# Reading the interface of a minibinder for an Acetobacterium Spo0A homolog

The surface covered here consists of a short strand, the helices on either side of it and nearby loops. It belongs to the stage 0 sporulation protein A homolog from Acetobacterium, and an 80-residue minibinder lays two helices and their connecting loop across it. All structures and binding outcomes below are computed, not measured.

Target sequence: MNNQIACYIADDSSLIRKIMSGICDEMGLSVLAEYENGDSMYESLTMLERTSPDVIFLDINMPGRSGKDLLDLLLDLNPEFIIIIVSSVDDTLLIKECLELGASNFIHKNTGKNAMKEIITTTLKNNGLV

Starting binder: MTEKMKKLLSVSRQQAEAFKKASGQYESEEEFERAAESLLIYLAEIIRFYRNGTGSPAEKEMLRQAREMYREVVEEYLAR

Structure prediction before any mutation:
Amino acid sequence: MNNQIACYIADDSSLIRKIMSGICDEMGLSVLAEYENGDSMYESLTMLERTSPDVIFLDINMPGRSGKDLLDLLLDLNPEFIIIIVSSVDDTLLIKECLELGASNFIHKNTGKNAMKEIITTTLKNNGLV
Amino acid sequence: MTEKMKKLLSVSRQQAEAFKKASGQYESEEEFERAAESLLIYLAEIIRFYRNGTGSPAEKEMLRQAREMYREVVEEYLAR
């Protein structure tokens, strides 16, 4: 029986979305949906039009709603969401704040594929999914 | 130590451990260097934040552990 871990990816960069979905494929994770902005992802989740994810990769630099505000809304919807922040190196204070609000981990956009995989693996293990 | 500080330490430790586990598996020297640099920048900012803090026992312990993690990442980078 397939018990594949389900993911959403929210990032306004098509390059970053391709990198992340490729990593998910290599790790056997199922990318159920990709979003270019956080509000469209949030709307989709509240309408229950598709299977909810286990993991959300969330770009905190997307235009529109603040990444911190979106994080709060997502955890209000489901405090069990495993949210991994995707960020630039320059955002350490914002990363710290998101972790304090309940984000599970973070990935810097400039780090390599294998480092990203290890961070995802560690996050899944610490949350009991693997 | 506060719940928020415990979360920050836990994630910071997870980051250092992930870097160590990945160290023999990077596709290129550039990828390894970028991963090390990114993590060291993050840890350095945590260190700077708590070095400039109130100096409470909890902040001193956070600082001690962040410095330990920084040293571990440097040692892993140099051992390659």
């Amino acid at each position: 029986m397939n018990n594949q871990i389900a993911c959403y990816i929210a990032d306004d960069s098509s390059l970053i979305r391709k990198i992340m979905s490729g990593i998910c494929d290599e790790m056997g994770l199922s990318v159920l949906a990709e979003y270019e902005n956080g509000d469209s992802m949030y709307e989709s989740l509240t309408m229950l039009e598709r299977t909810s994810p286990d993991v959300i990769f969330l770009d905190i630099n997307m235009p529109g709603r603040s990444g911190k505000d979106l994080l709060d809304l997502l955890l209000d919807l489901n405090p069990e969401f495993i949210i991994i922040i995707v960020s630039s190196v320059d955002d350490t204070l914002l990363i710290k704040e998101c972790l304090e609000l309940g984000a599970s981990n973070f990935i810097h956009k400039n780090t390599g594929k294998n480092a990203m995989k290890e961070i995802i693996t560690t996050t899944l293990k610490n949350n009991g999914l693997v | 130590m506060t719940e928020k500080m415990k979360k920050l330490l836990s994630v910071s430790r997870q980051q250092a451990e992930a870097f160590k586990k990945a160290s023999g598996q990077y596709e290129s020297e550039e990828e390894f260097e970028r991963a090390a640099e990114s993590l060291l920048i993050y840890l350095a900012e945590i260190i700077r934040f708590y070095r400039n803090g109130t100096g409470s026992p909890a902040e001193k312990e956070m600082l001690r552990q962040a410095r330990e993690m920084y040293r571990e990442v440097v040692e892993e980078y140099l051992a390659r």

Each variant is built on, and compared with, the best design so far, which I call the template. Edits always refer to the binder.

## 1. E27V

The first edit modeled is E27V, and it appears to impair binding severely. Binder Glu27 sits in the connecting loop and only grazes target Asn114, while the valine variant cannot be placed reliably on the target. So faint a contact does not explain the loss, though a β-branched residue might disturb the loop's shape. Glu27 stays.

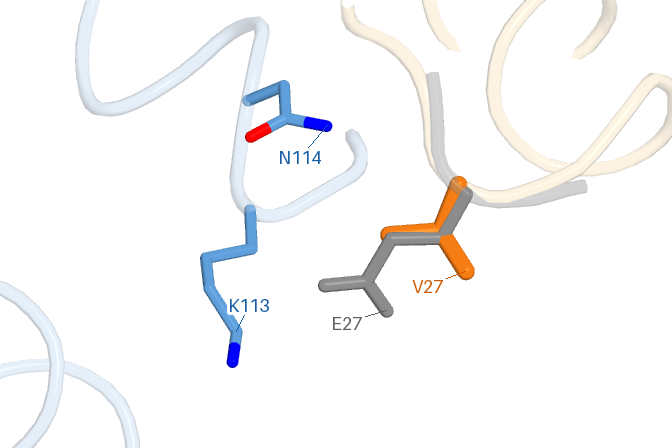
E27V laid onto the template's pose near target Lys113 and Asn114, with the old side chain in gray, the new one in orange and target residues in blue. The close-ups each come from a single predicted structure, whose polar contacts are dashed; only those that persist from model to model count as bonds in the text.

## 2. R34T

One would expect the R34T variant to bind far more weakly than the template. Arg34, in the binder's second helix, just brushes target Asn110, and with threonine no convincing complex emerges. Again the contact says little, but threonine's poorer fit to helices may matter. Arg34 is kept.

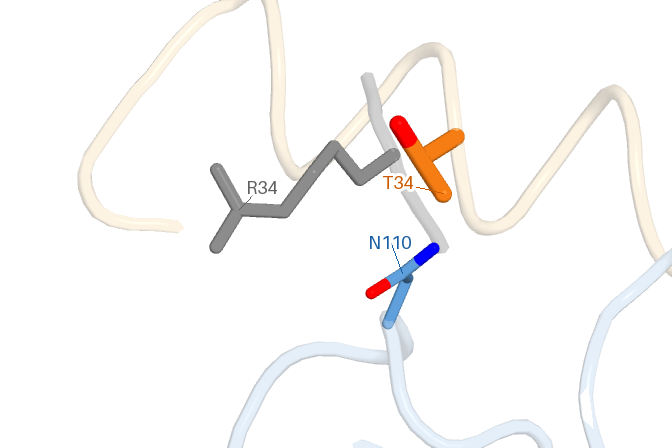
R34T beside target Asn110.

## 3. A22Q

Here A22Q sharply lowers predicted binding. Ala22, late in the binder's first helix, rests against target Asn114, whereas the glutamine variant finds no dependable binding mode. The helix probably passes too close to the target for a long side chain, so alanine remains.

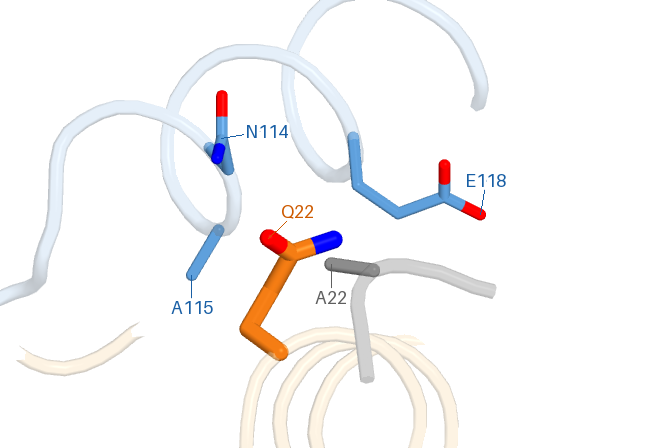
A22Q with target Asn114, Ala115 and Glu118.

## 4. L8A

With L8A in place, predicted binding is much weaker than for the template. Leu8, in the binder's first helix, leans on target Lys96, whose long hydrocarbon stem can partner a nonpolar side chain. Alanine presumably cannot reach it, and the model no longer settles on a pose. The starting design is still the template.

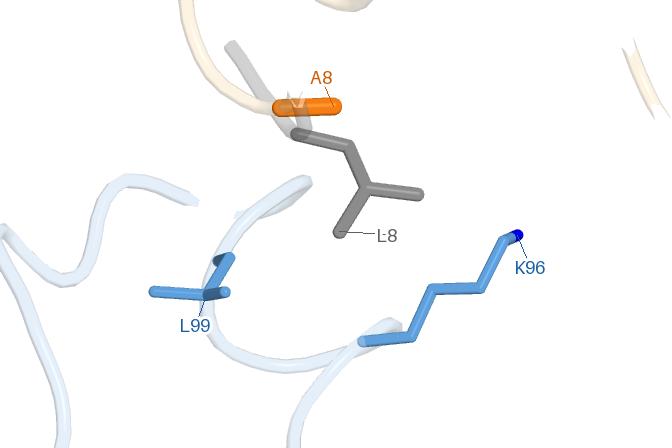
L8A with target Lys96 and Leu99.

## 5. Y42F

This variant carries Y42F, which appears to enhance binding in the model. Tyr42, in the binder's second helix, lies against target Thr92 and Phe106. Phenylalanine keeps those partners and adds target Ile95. Burying a hydroxyl without a hydrogen-bond partner is costly, so removing it plausibly lets the ring settle into this mostly nonpolar patch. Y42F joins the template.

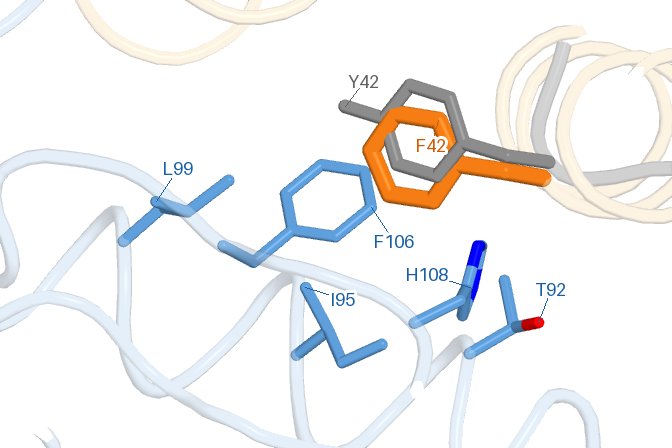
Y42F among target Thr92, Ile95, Leu99, Phe106 and His108.

## 6. Q15L

One would expect Q15L to loosen binding relative to the template. Gln15, in the binder's first helix, hydrogen-bonds to target Asn105 and the backbone of Phe106, while also touching Phe106 and Ile119. Leucine preserves the packing but cannot make the bonds.

Elsewhere, binder Tyr26 and Ala35 engage target Thr111, but binder Gln14 loses its bond to target Asn126 and binder Ile41 leaves target Val89. The likeliest reading is that the target's strand needs a polar partner here. Gln15 stays.

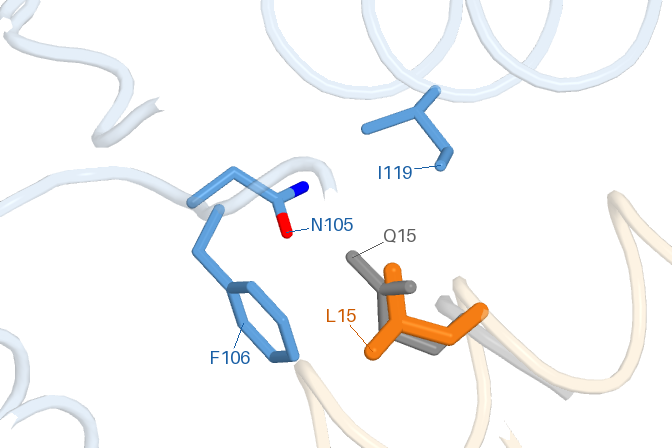
Q15L facing target Asn105, Phe106 and Ile119.

## 7. E45D

Here E45D raises predicted binding. Glu45, in the binder's second helix, simply rests on target Thr92, while aspartate also hydrogen-bonds to it. The charge is unchanged, which suggests that the shorter side chain positions its carboxylate better.

Binder Tyr26 gains a bond to the backbone of target Thr111, binder Ala35 meets that same threonine, and binder Phe42 reaches target His108. The contact of binder Val11 with target Asn105 drops out, as does the bond from binder Gln14 to target Asn126. E45D is carried forward.

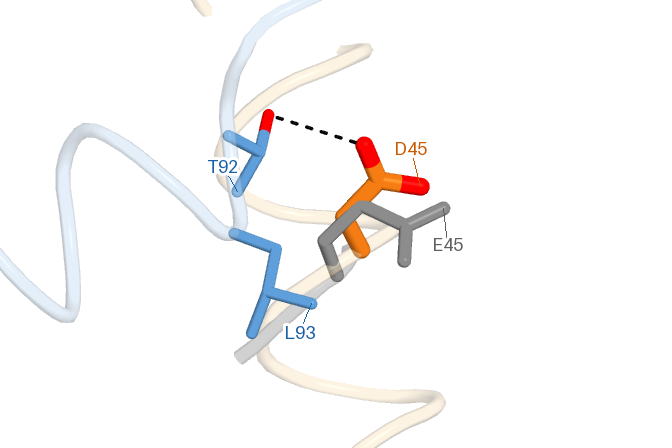
E45D next to target Thr92 and Leu93.

## 8. S38N/F49H

With S38N/F49H in place, modeled binding is far weaker than for the template. Both positions lie in the binder's second helix. Asn38 does what serine did, touching target Val89 and His108 and hydrogen-bonding to Asn110. His49, however, hardly reaches target Lys96, which Phe49 lay against.

Despite some gains elsewhere, the contacts just acquired by binder Tyr26, Ala35 and Phe42 disappear. Weaker packing against the lysine and crowding by asparagine are both possible causes, and this variant cannot separate them. Neither edit is kept.

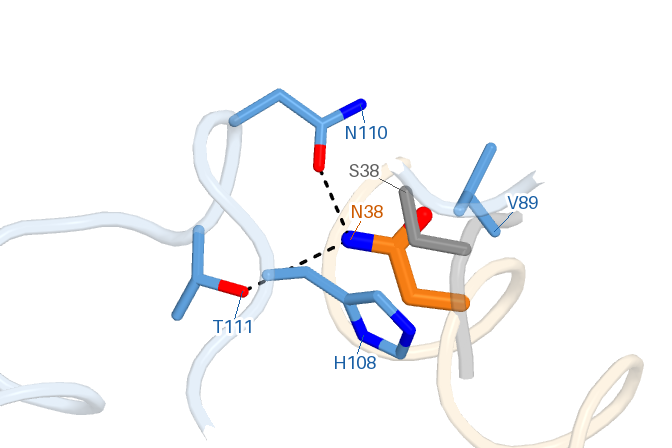
The S38N edit with target Val89, His108, Asn110 and Thr111.

## 9. S12T/Q15N

The pair modeled next is S12T/Q15N, and it appears to strengthen binding. In the binder's first helix, Ser12 has no steady target contact, and threonine only skims target Phe106. Asn15 retains glutamine's hydrogen bonds to target Asn105 and the Phe106 backbone, along with its packing against Phe106 and Ile119.

Binder Val11, Ala18 and Ile46 pick up target Asn105, Ala115 and Thr92, respectively, while the backbone of binder Gln25 loses its bond to target Asn114. A shorter amide may let the binder sit closer, but neither edit is tested alone, so the credit belongs to the pair. Both enter the template.

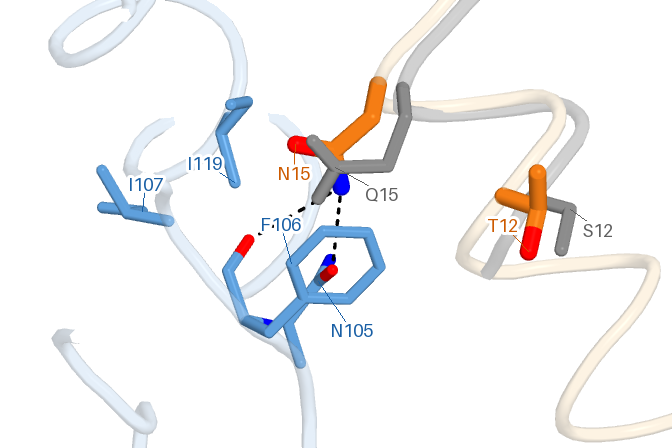
S12T/Q15N near target Asn105, Phe106, Ile107 and Ile119.

## 10. Q14L/N15D

One would expect the Q14L/N15D variant to bind much more weakly than the template. These neighbors in the binder's first helix both hydrogen-bond to target Asn105. Gln14 also touches target Thr122, and Asn15 bonds to the target's Phe106 backbone.

Leucine has no polar group, and aspartate replaces an amide that can donate hydrogen bonds with a charged acceptor. The variant has no trustworthy pose, perhaps because this polar network fails, though either edit could be responsible. The template is unchanged.

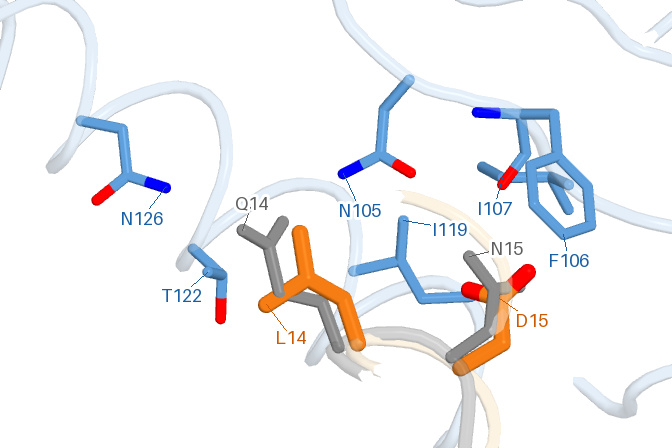
Q14L/N15D laid onto the template's pose near target Asn105, Phe106, Ile119, Thr122 and Asn126.

## 11. L8I/Y26L

Here L8I/Y26L lowers predicted binding. Binder Ile8 keeps leucine's contact with target Lys96 and adds Leu99 and Glu100. In the binder's loop, Tyr26 lies against target Thr111 and bonds to its backbone, whereas Leu26 has no lasting target contact. Binder Ala35 also leaves Thr111.

Losing this loop anchor seems the more likely cause, but the isoleucine's own effect remains unknown. Both edits are dropped.

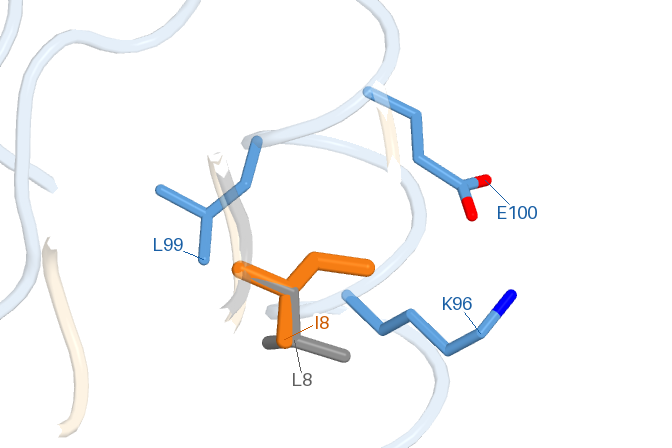
The L8I edit with target Lys96, Leu99 and Glu100.

## 12. F42M

With F42M in place, computed binding falls far below the template's. Binder Phe42 spans target Thr92, Ile95, Phe106 and His108. Methionine reaches only Thr92 and Phe106, and binder Ile46 also loses Thr92. Being nonpolar is apparently not enough: a broad, rigid ring seems to fill this patch better than a flexible chain. Phe42 stays.

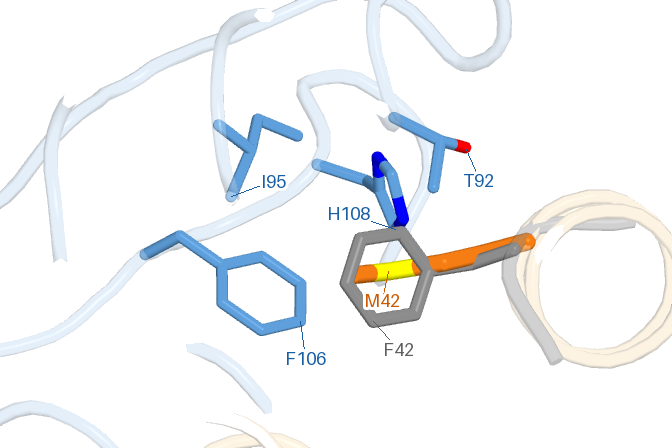
F42M among target Thr92, Ile95, Phe106 and His108.

## 13. A35L

The edit modeled in this case is A35L, and it appears to impair binding greatly. Either residue at this position in the binder's second helix touches target Thr111. With leucine, the backbone of binder Arg34 gains a bond to target Asn110, but binder Tyr26 loses its bond to Thr111, and binder Ile41 and Ile46 leave target Val89 and Thr92. The extra bulk probably levers the helix away, and Ala35 is retained.

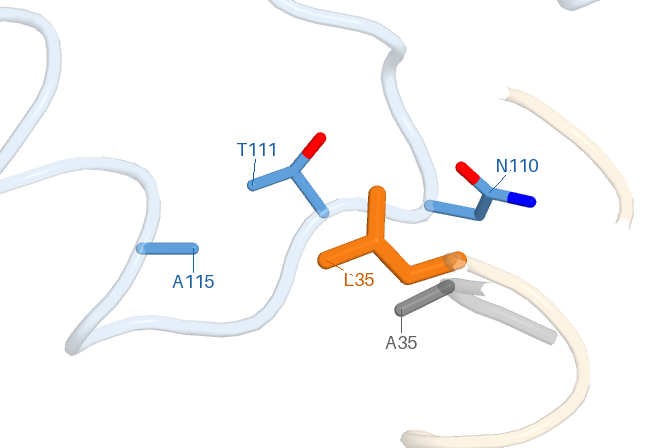
A35L with target Asn110, Thr111 and Ala115.

## 14. Q14S

One would expect Q14S to bind less tightly than the template. Binder Ser14 still hydrogen-bonds to target Asn105 but lacks glutamine's contact with Thr122. Binder Ser38 and Ile41 also slip off target Val89. The hydrogen bond alone seems insufficient, so glutamine stays.

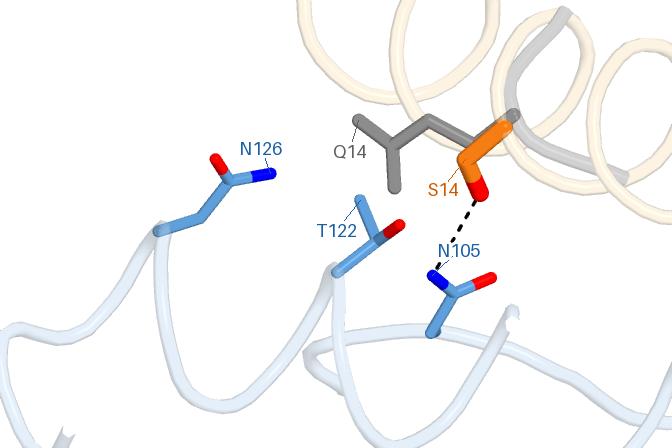
Q14S with target Asn105, Thr122 and Asn126.

## 15. Q14H

Here Q14H reduces predicted binding. Histidine makes the opposite trade to serine, keeping the contact with target Thr122 but losing the bond to Asn105. Together, these variants suggest that binder Gln14 is useful because it has both reach and a suitably placed polar tip. It remains in the template.

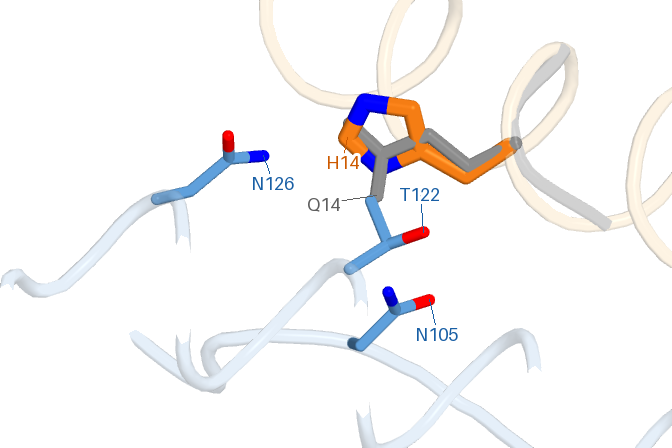
Q14H with target Asn105, Thr122 and Asn126.

## 16. K21N

With K21N in place, predicted binding is about the same as for the template. Lys21, in the binder's first helix, forms a salt bridge with target Glu118. Asparagine stays in contact and makes a hydrogen bond instead, so a neutral polar partner appears adequate. With no clear gain, Lys21 is kept.

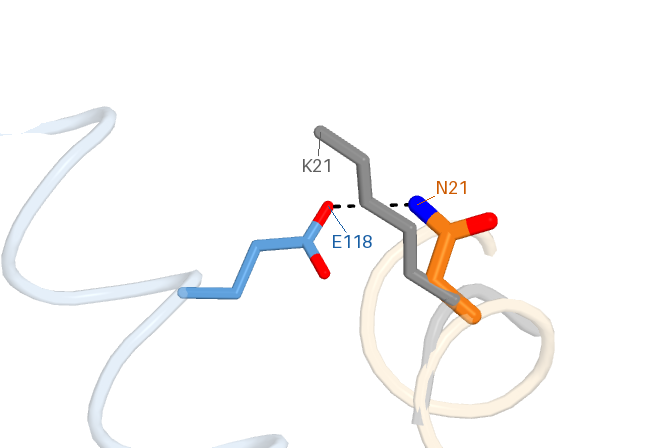
K21N beside target Glu118.

## 17. S38T/F42Y

This variant models S38T/F42Y, which appears to impair binding severely. In the template, binder Ser38 sits against target Val89 and His108, beside the patch filled by binder Phe42. After the edits, the complex cannot be modeled with confidence.

Tyrosine restores the hydroxyl whose removal helped earlier, but the starting design did adopt a pose with it. Crowding from threonine's added methyl may therefore contribute, though the edits are not separated here. Neither is kept.

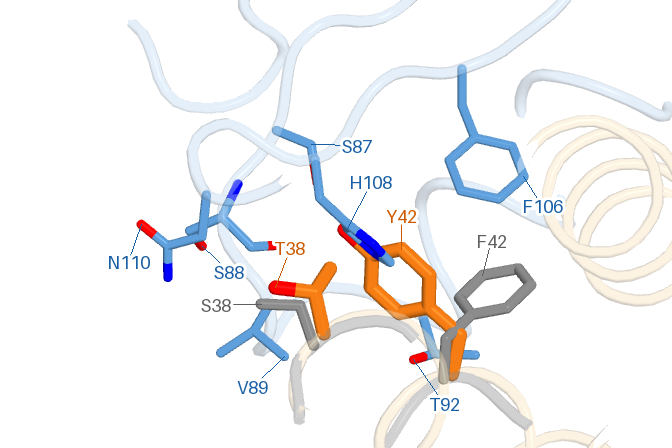
S38T/F42Y laid onto the template's pose near target Val89, Thr92, Phe106, His108 and Asn110.

## What the predictions favor

The best design is variant 9, which carries S12T/Q15N/Y42F/E45D. It has a confidently modeled interface and is predicted to bind far better than the starting design.

Final binder: MTEKMKKLLSVTRQNAEAFKKASGQYESEEEFERAAESLLIFLADIIRFYRNGTGSPAEKEMLRQAREMYREVVEEYLAR

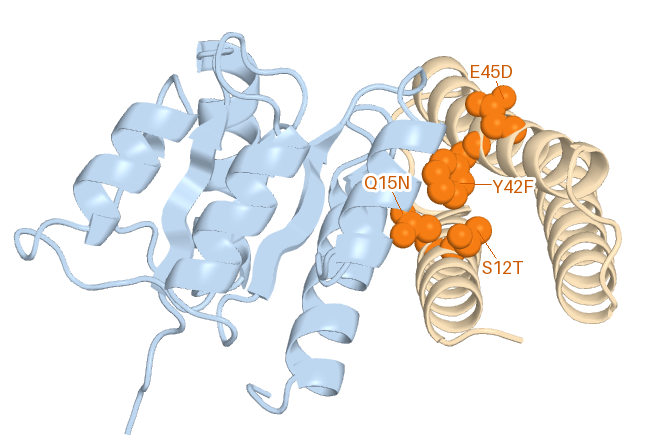
The final complex, with the target in pale blue, the binder in pale orange and the side chains that differ from the start as orange spheres.

On the binder's second helix, the predictions favor phenylalanine at 42, over tyrosine or methionine, to fill the patch formed by target Thr92, Ile95, Phe106 and His108. Beside it, they favor the short Asp45 as a hydrogen-bond partner for target Thr92.

On the first helix, they favor amides facing the target's strand: Gln14 to span Asn105 and Thr122, and Asn15, tested together with Thr12, to bond with Asn105 and the Phe106 backbone. Position 8 seems to need a sizable nonpolar side chain against target Lys96, while position 21 accepts either lysine or asparagine opposite target Glu118.

Binder Tyr26, Ser38 and Phe49 look worth keeping, although they are only changed in pairs. The predictions argue against enlarging Ala22 or Ala35, stripping the polar group from position 15, or assuming that lightly contacting residues such as Glu27 and Arg34 are free to change.